Q: Which residue stands out on the target, an HPt domain-containing protein from Kiritimatiellales, and which sequences are we working with?
Target sequence: MSDGGNPREWIAEYIPDLEQRMNAFAVEAMEMDEELKEAFCSELALQSGELEAGLRDNDHERIRRAAHSIKGMGGTIGLPEISVLAEEIGSCVKEGREERCAELARAFIQWSRNYTGQGS
Starting nanobody: DVQLVESGGGVVQPGGSLRLSCVASGYTFSHVYFGWYRQAPGKEREKVAHILPSGSTSYADSAKGRFTISRDESKNTVYLQMNSLRPEDTAAYYCRAFTLASARDYWGQGTLVTVSS

Co-folded model of the target and the binder:
Amino acid sequence: MSDGGNPREWIAEYIPDLEQRMNAFAVEAMEMDEELKEAFCSELALQSGELEAGLRDNDHERIRRAAHSIKGMGGTIGLPEISVLAEEIGSCVKEGREERCAELARAFIQWSRNYTGQGS
Amino acid sequence: DVQLVESGGGVVQPGGSLRLSCVASGYTFSHVYFGWYRQAPGKEREKVAHILPSGSTSYADSAKGRFTISRDESKNTVYLQMNSLRPEDTAAYYCRAFTLASARDYWGQGTLVTVSS
């Protein structure tokens, strides 16, 4: 039942300690203006595409770079659970856990289409 | 923590070119949004261009085709190349850096660009 709706619920199924790990990405509220919000939404869509291409081409470095960028953005856009997910993808790539990496990345890509692609 | 210093402003004739520089110091900028903004007398500040950590760029309609934002990470510097300048480009130009990891918003003090005959 993973879709573009509530990412915290479905991410918790993959990452049992999600709530604890989210604290590292909880950013003190700073009002982002609409320009920053739009820029980061566009960047998230771009990185989702990079992740998909990395999976398709079995390009671990491309996956790693995309995950790193997503990790840096999630908390800032109010979705620290996305930062945790991206952190786990990066760890899986580094550790050679290819099946889990692909599973997490595909779930993210599916979710991100509704989050970003509908607003472009 | 982060300090932004703009330079490269000045007086130029219509049709001329200027290159603005924004030197950022403080720490590594691998996850930083950079933007150039401007404010003309009596007007609200407006975005001119931005560059994202991915290298993706965006421009205001008034800047498209004439201005180019770029980044040189080895020098911790962001540039705005301004070509085909018009009197309407006269403004104070500000560099903005937004750090994604800590959600901190930094602005430079500005550099003045005057386009006049």

A: H68 of the target stands out. It lies on a helix in the motif typical of HPt domains, where this histidine usually carries the phosphoryl group. Both chains are numbered sequentially as shown, not by an antibody scheme. The structures and the binding outcomes discussed here are all computed, and none has been measured.

Q: How does the starting design sit on the target?

A: The model settles on no trustworthy placement, so its contacts can't be described. It is simply the first running best.

Q: Take Y33 in CDR1 of the binder. What does Y33W do?

A: It brings a predicted loss, and the starting design stays the running best. Tryptophan is larger than tyrosine and lacks its hydroxyl, but neither version has a reliable pose, so the contacts can't explain the result.

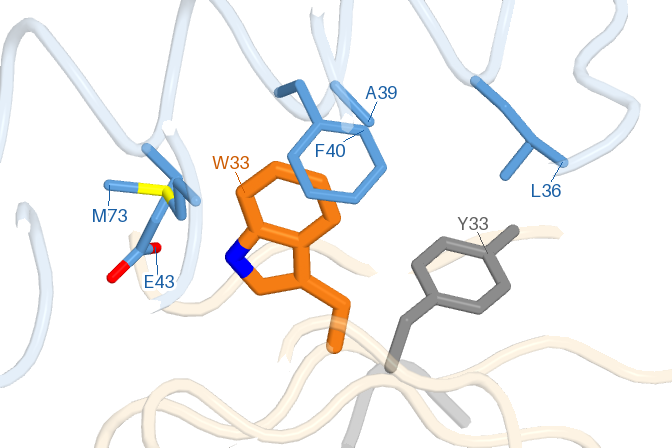
Y33W on the binder, old side chain gray and new one orange, with target residues L36, A39, F40, E43 and M73 in blue. Only one of the repeated predictions is pictured each time, with dashes for its possible hydrogen bonds; a bond that most other predictions lack is treated as absent in the text.

Q: The next variant is P53R, in CDR2. How does it compare with the start?

A: The modelled interface improves greatly, and P53R is carried forward. A confident pose appears, in which R53 forms a salt bridge with the target's E43 and packs against L46. Proline has no charge to offer; arginine's positive charge probably suits the acidic E43.

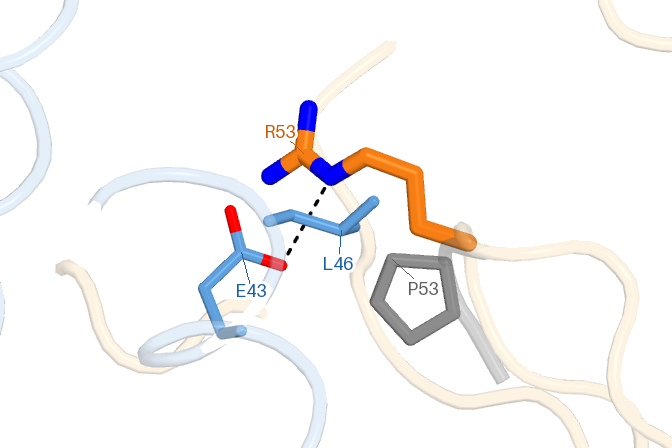
P53R on the binder, with target residues E43 and L46.

Q: On that running best, two CDR3 mutations come together: R96I and S102P. What happens?

A: A large predicted loss, so neither is kept. R96 had a salt bridge with the target's D33, while S102 made only slight contact with M30 and T76. The variant has no dependable pose. Isoleucine cannot pair with D33's charge, which may matter, but this variant alone cannot divide the blame between the two mutations.

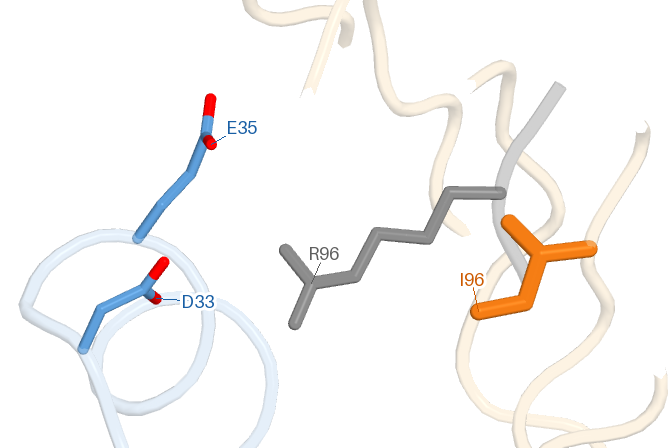
R96I on the binder, with target residues D33 and E35.

Q: What about V32A, in CDR1?

A: The modelled interface deteriorates, though not drastically, and V32 stays. Valine packs against the target's E43; alanine, being smaller, keeps no steady contact. Neighbors shift too. Y33 trades its packing on E35 for a hydrogen bond to E43, H50 and F98 now pack on E35, and S54 loses a hydrogen bond to S42 and its packing on L46. The new contacts evidently don't compensate.

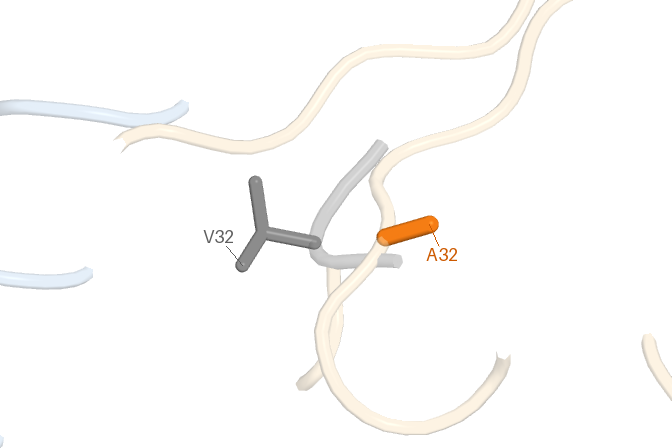
V32A on the binder, with no target residue close enough to be drawn.

Q: L52 is in CDR2. How does L52F fare?

A: Badly: a large predicted loss, and L52 remains. The leucine lies against E38 and A39 on a target helix, and with phenylalanine the confident pose is gone. The bulkier aromatic ring may not fit the space that leucine fills.

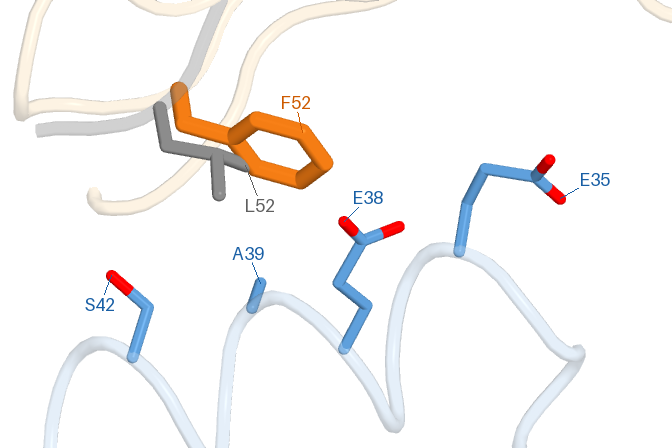
L52F on the binder, with target residues E35, E38, A39 and S42.

Q: And L100K, in CDR3?

A: Another large predicted loss; the running best is unchanged. L100 packs against the target's F40, E43 and M73, and its backbone hydrogen-bonds to T76. No reliable pose survives the mutation. Lysine's charge is probably a poor match for F40 and M73, and having E43 nearby does not rescue it.

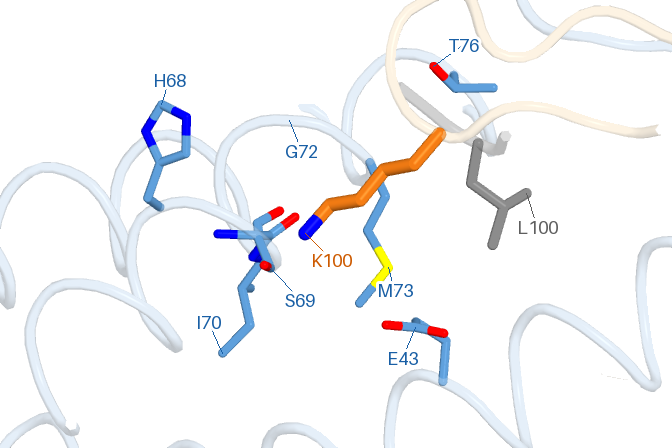
L100K on the binder, with target residues E43, H68, S69, I70, G72, M73 and T76.

Q: R96G changes R96 by itself. What does that show?

A: The predicted loss is again large, and R96 is retained. Glycine has no side chain to replace the salt bridge with D33, and the model no longer finds a pose it trusts. So changing R96 is enough to undo the predicted interface, while the effect of S102P remains unknown.

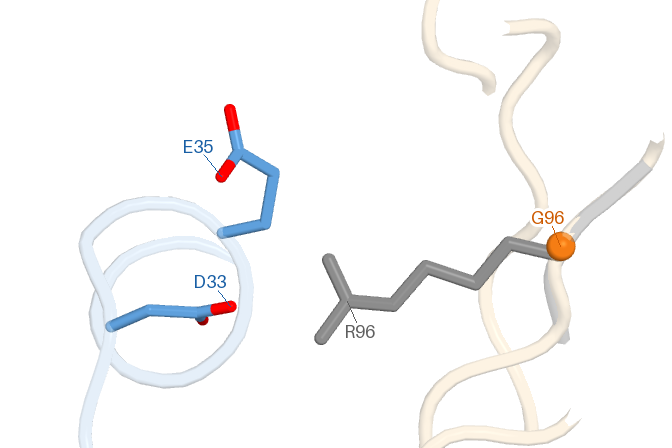
R96G on the binder, with target residues D33 and E35.

Q: Position 100 again, this time with L100P. Better or worse?

A: A predicted gain, so P100 joins R53 in the running best. Proline gives up the packing on E43 and M73 but keeps F40 and the backbone hydrogen bond to T76. Elsewhere, Y33 gains a hydrogen bond to E35 and packing on L36, and H50's hydrogen bond moves from E38 to E35. S54 loses its hydrogen bond to S42 and its packing on L46. Proline is still nonpolar, which probably suits F40, but such a mixed exchange doesn't fully account for the gain.

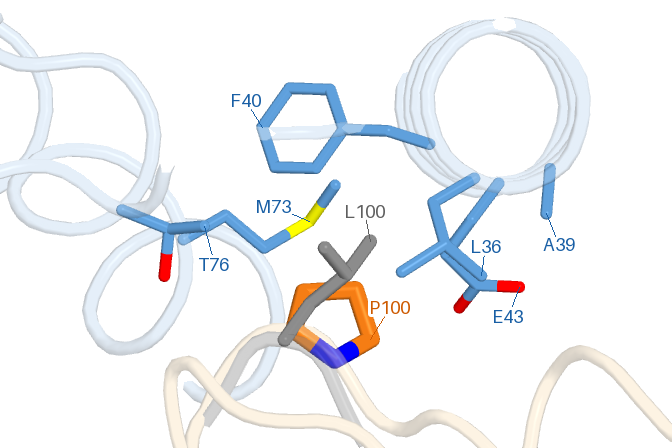
L100P on the binder, with target residues L36, A39, F40, E43, M73 and T76.

Q: Now R96L and A101I together, both in CDR3?

A: The modelled interface deteriorates sharply, and both mutations are dropped. In the running best, R96 pairs with D33 and also packs on L36, while A101 lightly touches G72. Leucine might still suit L36, but it has no charge for D33. No confident pose remains, and what A101I contributes can't be separated.

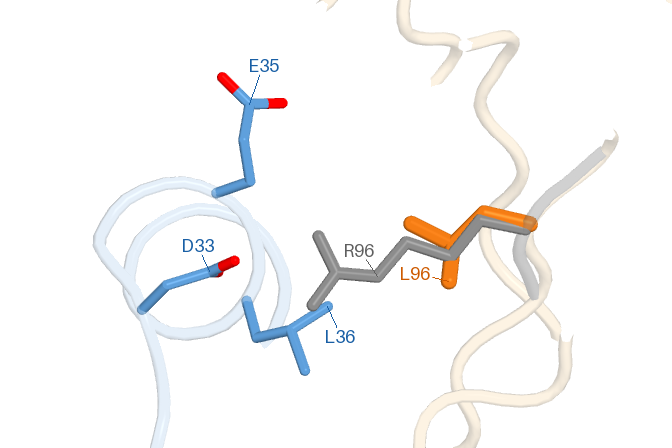
R96L on the binder, with target residues D33, E35 and L36.

Q: What if L52F is paired with A103V, in CDR3?

A: A large predicted loss, with neither kept. L52 now packs on A39 alone, and A103 makes only marginal contact with M30 and T76. The pose is lost once more. L52F did similar damage by itself on the earlier running best, so it may be enough here too; A103V has no test of its own.

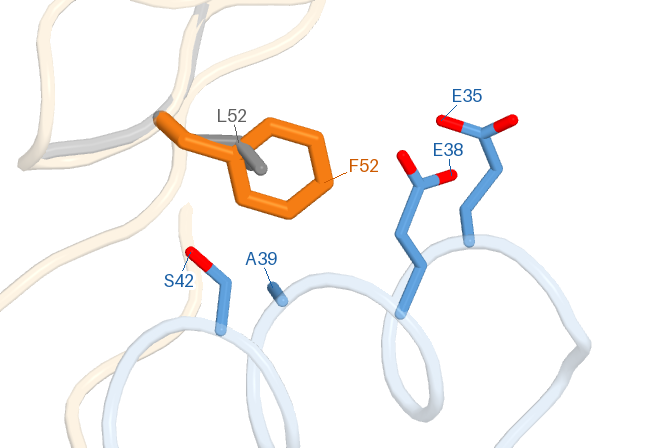
L52F on the binder, with target residues E35, E38, A39 and S42.

Q: Asparagine is polar. Does R96N hold up?

A: No, the predicted loss is large and R96 stays. Asparagine is polar but uncharged, and shorter than arginine. The salt bridge with D33 and the packing on L36 both go, along with any dependable pose. Polarity without the positive charge seems not to be enough.

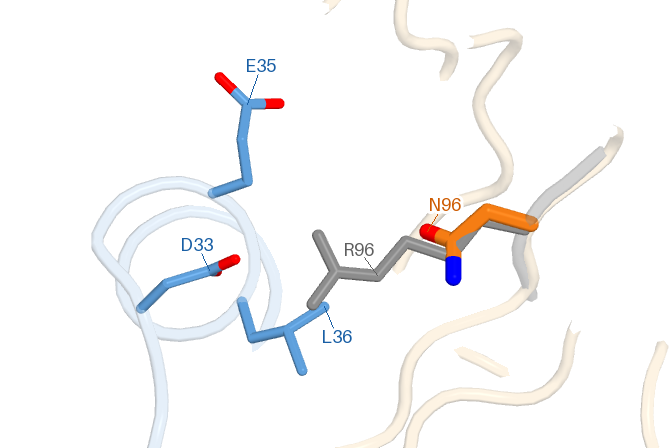
R96N on the binder, with target residues D33, E35 and L36.

Q: The next variant joins R53A in CDR2 to F98H in CDR3. What is the outcome?

A: The modelled interface deteriorates severely, and R53 and F98 both remain. R53 holds its salt bridge with E43, and F98 packs against M30, M32, L36 and F40. Alanine cannot form the salt bridge, and histidine is smaller and more polar than phenylalanine. Either change could plausibly hurt, but the pair doesn't show which one did.

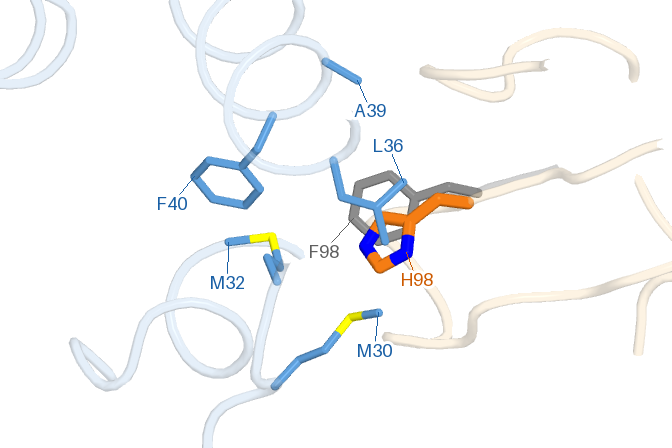
F98H on the binder, with target residues M30, M32, L36, A39 and F40.

Q: Y33N and S54N, in CDR1 and CDR2?

A: Together they bring a large predicted loss, so the running best stands. Y33 hydrogen-bonds to E35 and packs on E35, L36 and A39, whereas S54 only grazes S42. Asparagine lacks tyrosine's aromatic ring, a likely handicap at position 33. With no trustworthy pose and two mutations at once, that stays a suspicion.

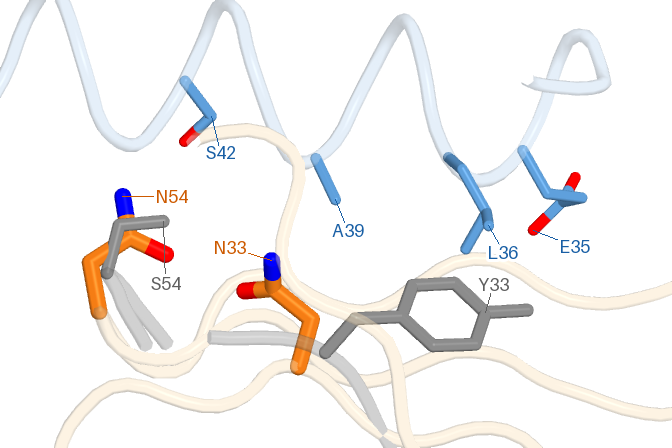
Y33N and S54N on the binder, with target residues E35, L36, A39 and S42.

Q: V32A was tried before P100 was in place. What does it do to the present running best?

A: It now costs far more: a large predicted loss, and V32 is kept. The valine still packs on E43, but this time the alanine variant has no confident pose at all. Alanine's smaller size remains a reasonable explanation for the direction, though the contacts don't say why the penalty has grown.

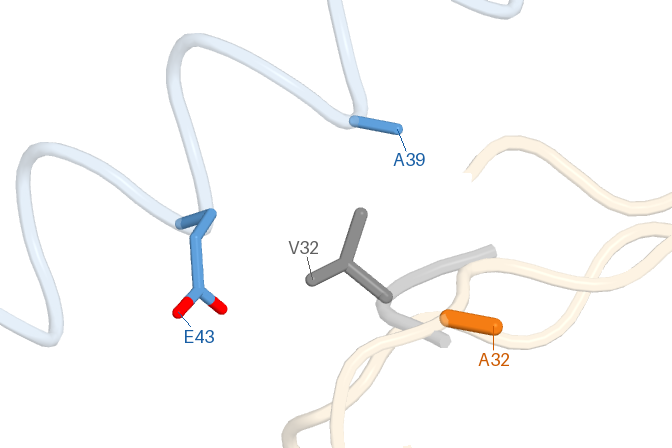
V32A on the binder, with target residues A39 and E43.

Q: D105 is near the end of CDR3. What does D105A do?

A: It causes a large predicted loss, and D105 stays. The aspartate packs against the target's M30 and L36, and the pose fails without it. Alanine is smaller and may fill less of that space, but packing alone doesn't clearly explain so large an effect.

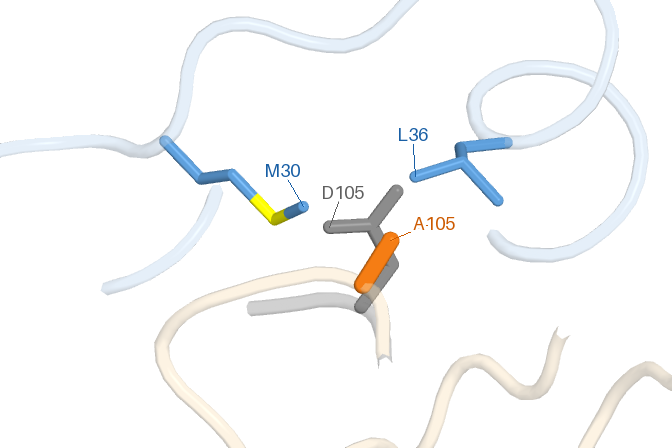
D105A on the binder, with target residues M30 and L36.

Q: Threonine is close to valine in size. How does V32T do?

A: It gives a predicted loss, plain but not large, so V32 is retained. T32 keeps no steady contact with the target. H50 gains a hydrogen bond to E38, and F98 and P100 pack on A39, but Y33 loses its hydrogen bond to E35 and its packing on E35 and L36. Since threonine nearly matches valine's size, its added polarity may be what suits this spot less.

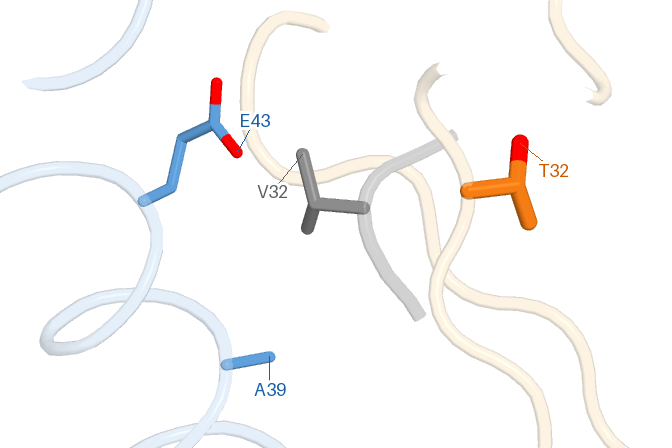
V32T on the binder, with target residues A39 and E43.

Q: What about S54F in CDR2 with A101P in CDR3?

A: The predicted loss is large, and neither mutation is adopted. Both original residues make only light contact, S54 with S42 and A101 with G72, yet the confident pose vanishes. Phenylalanine is much bulkier than serine, and proline is more rigid than alanine; the pair leaves their separate effects open.

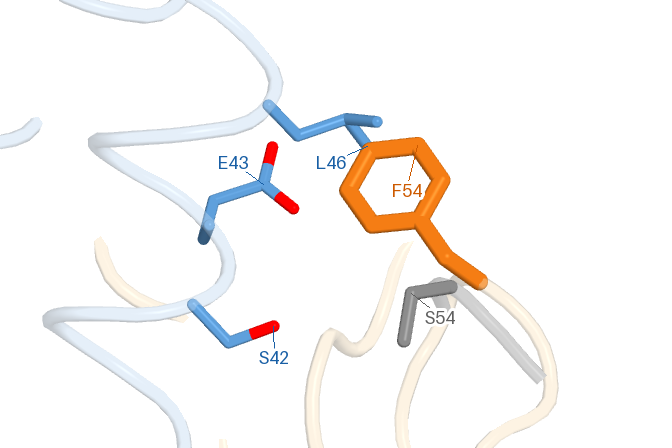
S54F on the binder, with target residues S42, E43 and L46.

Q: And S54T in CDR2 with A103G in CDR3?

A: The modelled interface improves, and both mutations enter the running best. T54 still only brushes S42, and G103 still only brushes M30 and T76. The one listed change is elsewhere: F98 now packs on A39 as well. Both substitutions are small, so they may be easy to accommodate, but the contacts don't reveal which one helps.

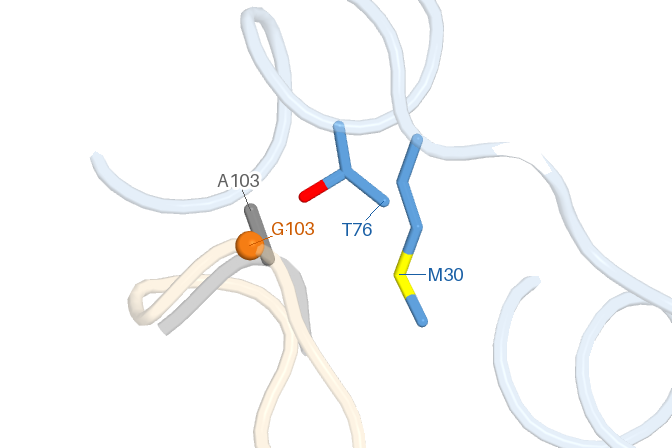
A103G on the binder, with target residues M30 and T76.

Q: Which design ends up best overall?

A: The last one, which carries P53R, L100P, S54T and A103G. It is predicted to be far better than the start, with a confident modelled interface.
Final design: DVQLVESGGGVVQPGGSLRLSCVASGYTFSHVYFGWYRQAPGKEREKVAHILRTGSTSYADSAKGRFTISRDESKNTVYLQMNSLRPEDTAAYYCRAFTPASGRDYWGQGTLVTVSS

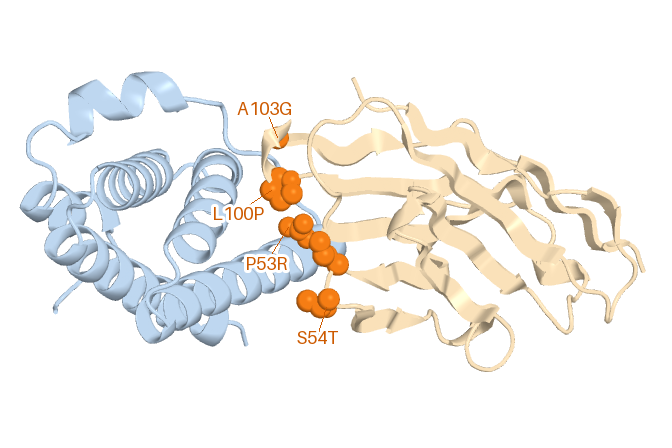
The whole final complex, target pale blue and binder pale orange, with the side chains that differ from the start as orange spheres.

Q: So what does this target want from a binder?

A: The predictions favor positive charge facing its acidic residues, and nonpolar or aromatic side chains over the patch between them. R96 pairs with D33, and isoleucine, glycine, leucine and asparagine all fail in its place, some of them alongside a second mutation. R53 pairs with E43 and is far better than proline there. K47, in the framework, forms a salt bridge with E35, and H50 hydrogen-bonds to E35, though neither position was varied.

Q: And the nonpolar part?

A: F98 covers M30, M32, L36, A39 and F40, so a large aromatic looks suitable, though its only replacement came with R53A. Y33 adds packing and a hydrogen bond to E35; tryptophan does worse in the starting design, and asparagine was tried only with S54N. L52 should stay leucine rather than phenylalanine. V32 is preferred over both alanine and threonine. Position 100 favors a nonpolar residue, proline above leucine, and not lysine. D105 is worth keeping, even if the reason is unclear.

Q: What should a designer avoid?

A: Removing the charge at R96, putting lysine at position 100, or enlarging L52 to phenylalanine. Caution also makes sense with bulk or rigidity at the lightly touching positions 54, 101, 102 and 103, where the larger or stiffer replacements appeared only in losing pairs. Threonine at 54 and glycine at 103 are favored as a pair, with their individual shares unknown.